The surface this nanobody covered on NirD, the small subunit of nitrite reductase from Nesterenkonia, was a set of strands bordered by loops and a little helix.

The target sequence: MVSTATLEHQAAPWGAEGAEAGTWHTVCDLAELEPLWAEGALIEGIQIAIVRLPDDRVYAVDHWDPRAGANVMARGIVGSAQGQPTLASPIFKQVYDLTTGQCISEEEAPSLRTYPVDVVEGLVRVQV

The starting nanobody: QVQLVESGGGLVQAGGSLRLSCAASGFTLSEATVNWFRRAPGKEREFVAAIEYLRGWTFYTDSVQGRFTISRDHAKNTVSLQMNSLRPEDTAVYYCAANRLEDGEAKRYWGQGTRVTVSA

Predicted starting complex, target first:
């Protein structure tokens, strides 16, 4: 809704999610992701880096590295800082916190967009 | 030439201990996240433990937590897995794997594995 007052009063059809929420996409089985390894995915035309941790937490961030100007983040290396999972750029090695997308190794560096992820019946889903 | 070689496997009675070692040549393990995986007969390879490159945080699968300890020796360029209180379910081939950046890309290198057999 953003068009007419009637559509505003007639929000999404029965069973629809909130108007601003993205769409959940099934990406892969959790078993297909190796722990502490980043994998690339293409979802709705957006390239995303997906990371599984050994405790089966899964994170999704932009594949686009704003510093390098290229889709390379899924080729980076997974680590951890202060208990939070990280992904370092393969090009310039700046380190991003996967929970927030914030660069923690450089001041004033651009952030990565993060995407909601869940695991339902062994399937990894990402909201874009 | 990059190579990982595991050692320290063998036959041990339940309740015993073994220490596995992963030695690297051709690169420095201190720059890598090093994992141990295992494959039991008829099963898929599963994660066991890791020590990550950035701060040296360690991770363990639930079934080995408190019994296994992963550690890194920078001077010897090795990573070890101390396995205590071994159980028959720990029987598997254990693999060392190292993740490191090379030529602008994360690469994973695998050892050939070392067999651990835990008898009842």

All structures and effects on binding described here were computed predictions, not measurements. Numbering runs sequentially along each chain and follows no antibody scheme.

In the starting model, CDR1 and CDR2 lay along the target strand from I77 to A81. CDR3 reached the target's E34, W37, R75 and P90, and framework F47 rested on target P35 and P54. Each step mutated the template, meaning the best binder so far.

With W to Y at position 57, in CDR2, the binder's engagement with the target was predicted to be impaired. The tryptophan had covered target S80, Q82 and G83, whereas tyrosine reached only S80. The smaller ring may have given up useful surface in this particular template.

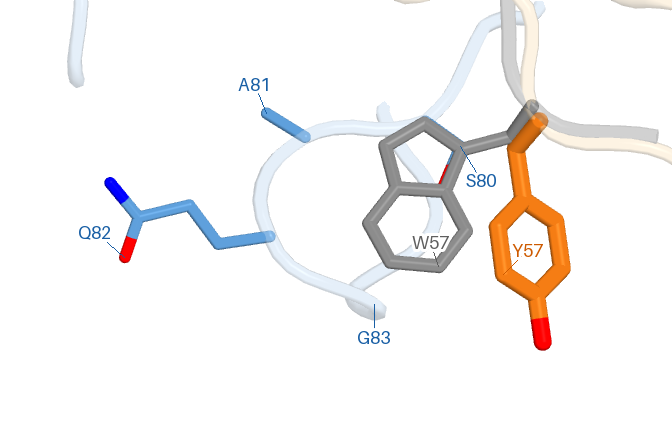
W to Y at binder position 57, with the old side chain gray, the new one orange and target S80 to G83 blue. Dashes in these pictures mark polar contacts in a single prediction; the text goes by what most predictions agree on, which may be fewer bonds.

Introduced together, E to D at position 31 in CDR1 and R to A at position 100 in CDR3 greatly loosened predicted binding. Both original residues had only grazed target I77, yet the variant could not be placed reliably. Such light contacts did not explain the loss, and neither mutation could be blamed alone.

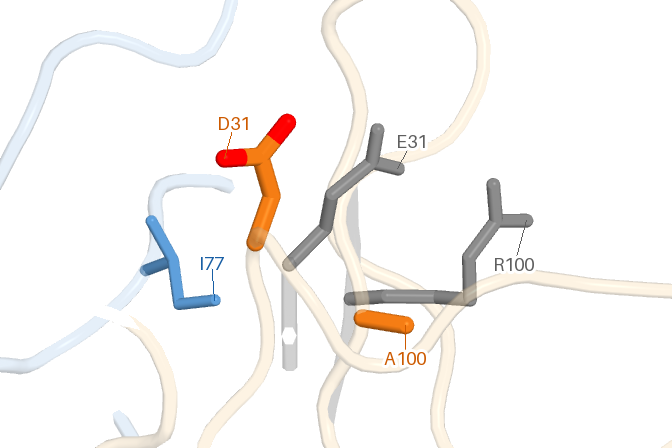
E to D at position 31 and R to A at position 100, overlaid on the template's pose beside target I77.

For E to M at position 105, in CDR3, expected binding was far weaker than the template's. The glutamate had lain against target R75, and with methionine no dependable pose emerged. An acid plausibly suited that positive neighbor, although no salt bridge had been modelled.

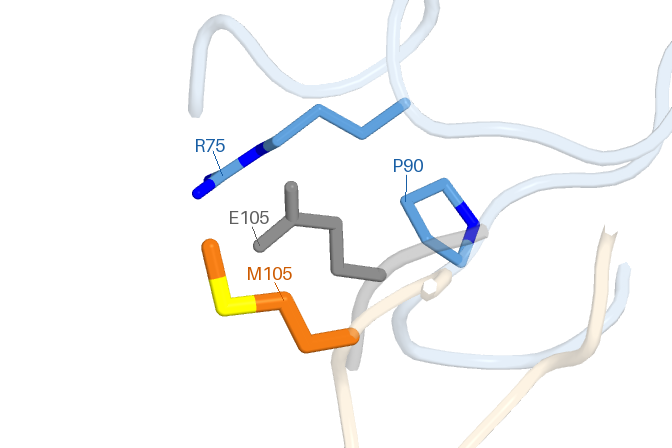
E to M at position 105, near target R75 and P90.

Under R to K at position 108, also in CDR3, the predicted interface became stronger. Lysine kept the arginine's salt bridge to target E34 and its contact with target W37, and also packed against E34. Its slimmer tip perhaps fitted the acid more closely while supplying the same charge. K108 entered the template.

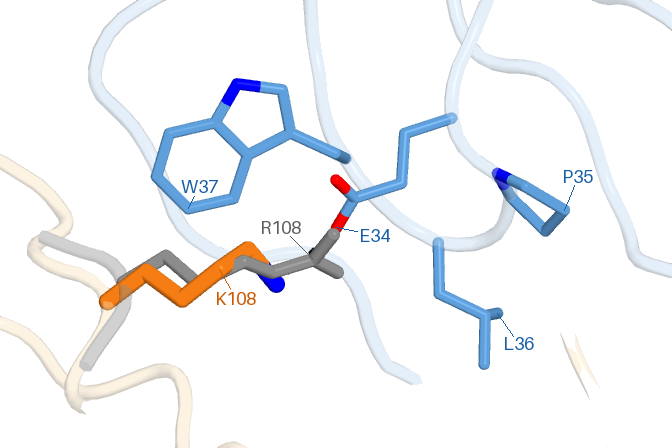
R to K at position 108, beside target E34 to W37.

When the binder took on Y to L at position 53 in CDR2 and G to N at position 104 in CDR3, its predicted engagement was badly impaired. The tyrosine had spread over target I77, V78 and G79, while the glycine just brushed target R75, P90 and I91. The variant had no trustworthy placement. Losing a flat ring against the strand was a plausible cause, but the asparagine could also have disturbed CDR3.

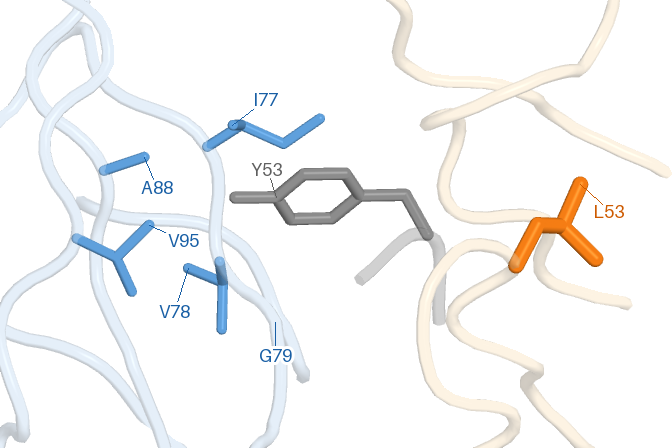
Y to L at position 53, overlaid on the template's pose near target I77, V78 and G79.

Built into CDR2, R to S at position 55 and F to M at position 59 left predicted binding about the same. Serine traded contact with target A81 for a hydrogen bond to the backbone of target S80, and binder E52 gained a bond to S80 too. Methionine covered target L36 and P54 as phenylalanine had, suggesting that either hydrophobic side chain could serve. Neither mutation was kept.

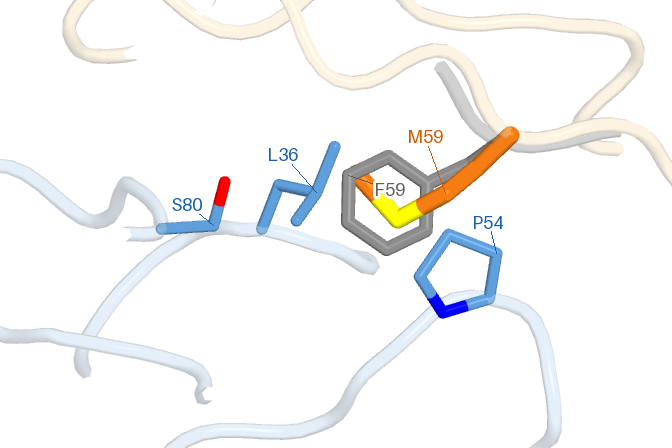
F to M at position 59, with target L36, P54 and S80.

The variant with L to E at position 54, in CDR2, was expected to bind far more weakly than the template. Leucine had rested on target T86, and the glutamate variant could not be positioned with confidence. A long, charged side chain may have been hard to accommodate there in this template.

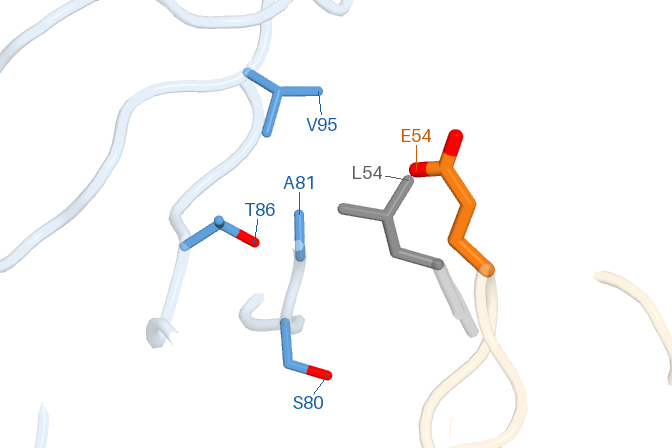
L to E at position 54, among target S80, A81, T86 and V95.

Under W to Y at position 57, now alongside K108, the computed interface grew stronger, and Y57 was carried forward. Tyrosine again touched only target S80, but here the tryptophan had reached just S80 and G83, so there was no Q82 contact to lose. That might have lowered the cost, though the contacts did not explain an actual gain.

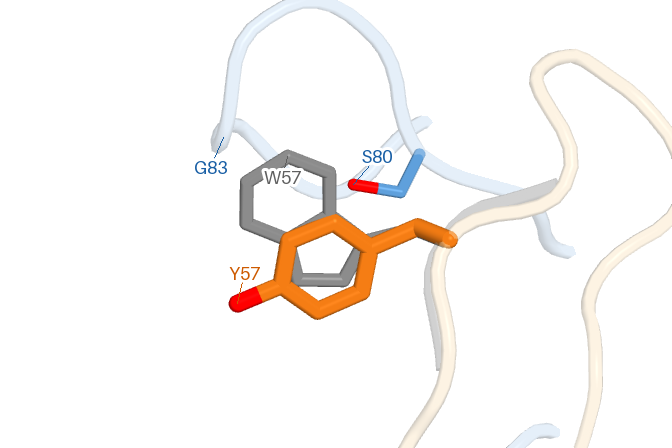
W to Y at position 57, beside target S80 and G83.

With L to K at position 101 and E to D at position 105, both in CDR3, engagement was predicted to suffer severely. The leucine had nestled among target G76, I77 and P90, and the glutamate against target R75. No convincing pose remained. Charge in a largely nonpolar niche, a shorter reach toward the arginine, or both could have been responsible.

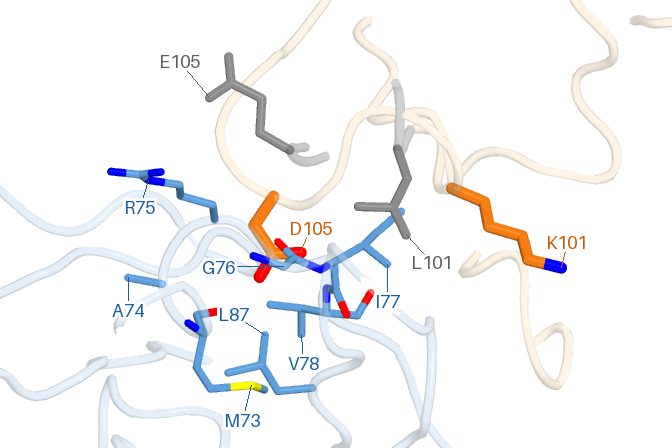
L to K at position 101 and E to D at position 105, overlaid on the template's pose near target R75, G76 and I77.

Engineered into the template, R to E at position 55 and G to Y at position 104 tightened predicted binding. Glutamate kept the CDR2 contact with target A81 and added a hydrogen bond to the backbone of target Q82. In CDR3, tyrosine leaned on target I91, which glycine had scarcely reached, and binder L54 also gained contact with target V95. Either the new bond or the added nonpolar packing might have helped, and both mutations were kept.

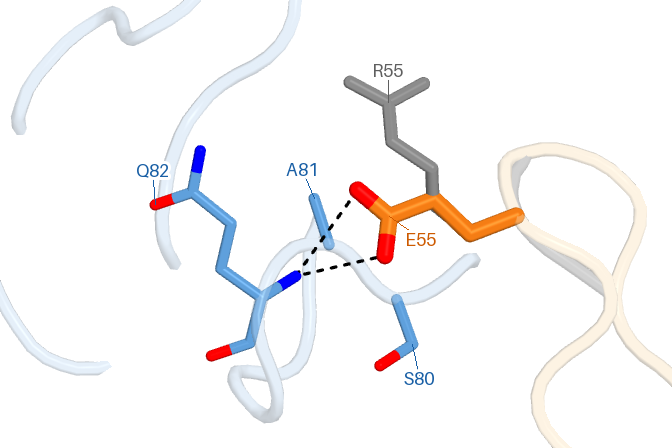
R to E at position 55, beside target S80, A81 and Q82.

For E to Y at position 52, in CDR2, expected binding fell far below the template's. Tyrosine still lay on target G79 and S80 and reached target L36, but the hydrogen bond to the S80 backbone disappeared. Binder Y53 and L54 lost target V78 and V95 respectively, and binder F59 exchanged target L36 for target D55. The bulky ring seemed to have removed a polar anchor and displaced its neighbors.

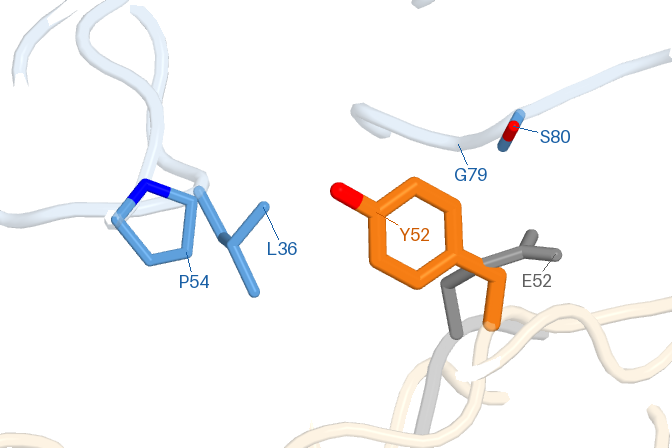
E to Y at position 52, with target L36, P54, G79 and S80.

Under L to Y at position 101, the modelled interface weakened. Tyrosine retained the leucine's contacts with target G76, I77, P90 and K93 and added hydrogen bonds to the target backbone at I77, A88 and S89. Binder A106 gained target G76, but binder Y53 lost target V78. The extra bonds perhaps failed to repay the cost of burying a larger, more polar group.

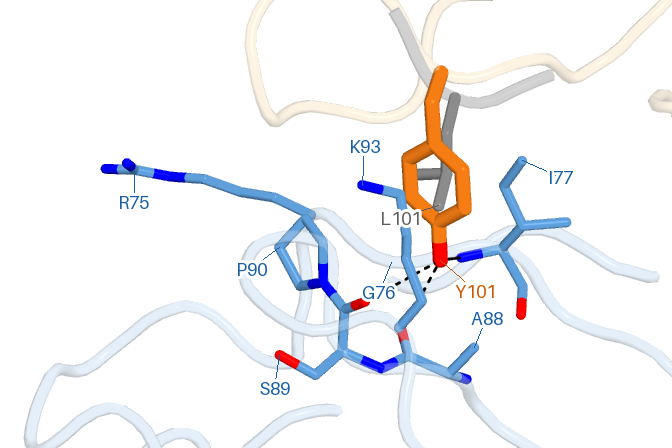
L to Y at position 101, among target G76, I77, A88, S89, P90 and K93.

When the binder took on L to D at position 54, its predicted engagement was roughly preserved, and the template stayed unchanged. Aspartate left target V95 for target G79 and S80, hydrogen bonding to the S80 backbone. Binder E52 gained a bond to S80, while binder T33 lost its bond to the target V78 backbone. These changes apparently balanced. Charge alone thus seemed unlikely to explain the earlier glutamate result, although the template had also changed since then.

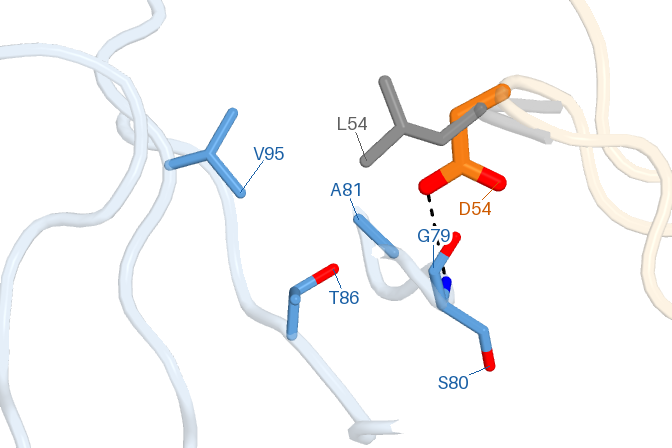
L to D at position 54, near target G79, S80 and V95.

Placed in the template, N to D at position 35 in CDR1 and E to Y at position 52 sharply loosened predicted binding. Position 35 stayed peripheral, skimming target L36 before and target P35 and L36 after. Tyrosine again lacked the bond to the target S80 backbone. Binder Y53 and E55 gained backbone bonds to S80, but binder F37, F47 and Y53 lost target E34, P35 and V78 respectively. Since Y52 alone had fared very poorly, the aspartate's share was unclear.

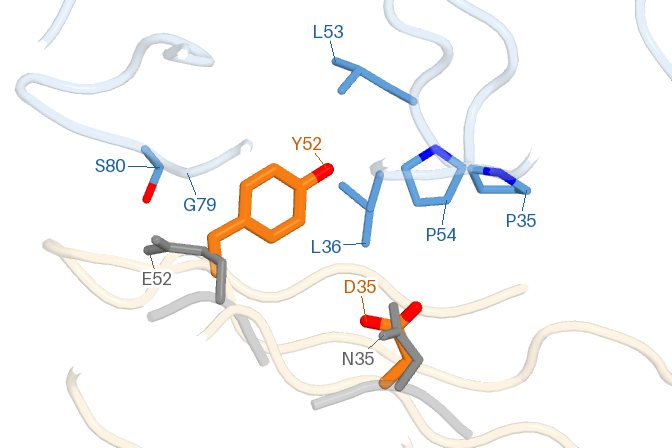
E to Y at position 52 and N to D at position 35, with target P35, L36, G79 and S80.

For E to F at position 52 with L to F at position 101, binding was expected to be much weaker than the template's. F52 touched target L36, G79 and S80 but could not make the glutamate's hydrogen bond. F101 added target A88 and S89 to the leucine's contacts, while binder F37, F47 and Y53 again lost the same partners. The two rings may have shifted the binder, though their effects were not separated.

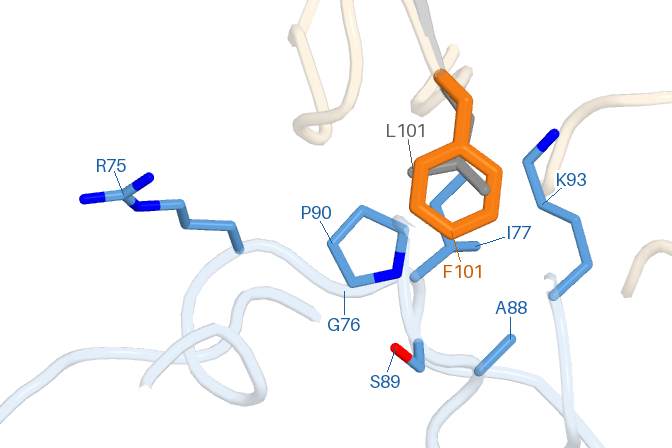
L to F at position 101, among target G76, I77, A88, S89, P90 and K93.

The best design overall carried R to E at position 55, W to Y at position 57, G to Y at position 104 and R to K at position 108. It ranked far above the start in predicted binding, with a confidently modelled interface.

Its sequence: QVQLVESGGGLVQAGGSLRLSCAASGFTLSEATVNWFRRAPGKEREFVAAIEYLEGYTFYTDSVQGRFTISRDHAKNTVSLQMNSLRPEDTAVYYCAANRLEDYEAKKYWGQGTRVTVSA

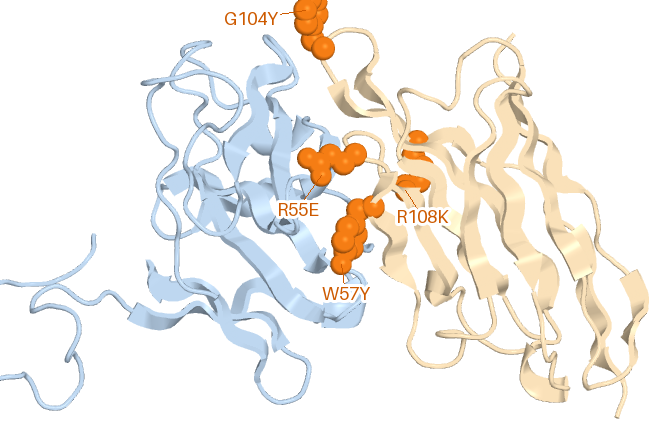
The whole final complex, with the target pale blue, the binder pale orange and side chains that differ from the start as orange spheres.

Along the target strand from I77 to A81, the predictions favored backbone hydrogen bonds combined with close packing. Binder T33, E52 and E55 bonded to target V78, S80 and neighboring Q82, while the rings of binder Y53 and Y57 lay on the strand, the latter preferred only once K108 was present. Hydrophobic residues at binder positions 47 and 59 covered target P35, L36 and P54. In CDR3, the favored arrangement was leucine at 101 between target I77 and P90, glutamate at 105 beside target R75, and lysine at 108 against target E34 and W37. Binder Y104 on target I91 was favored in combination with E55.

The predictions argued against aromatic rings at binder position 52, tyrosine at 101, methionine at 105 and glutamate at 54. Paired mutations also suggested caution at positions 31, 53 and 100, and with a charge at 101. Extra contacts were a poor guide by themselves, since every variant modelled with binder Y53 parted from target V78 ranked lower, whatever it gained elsewhere.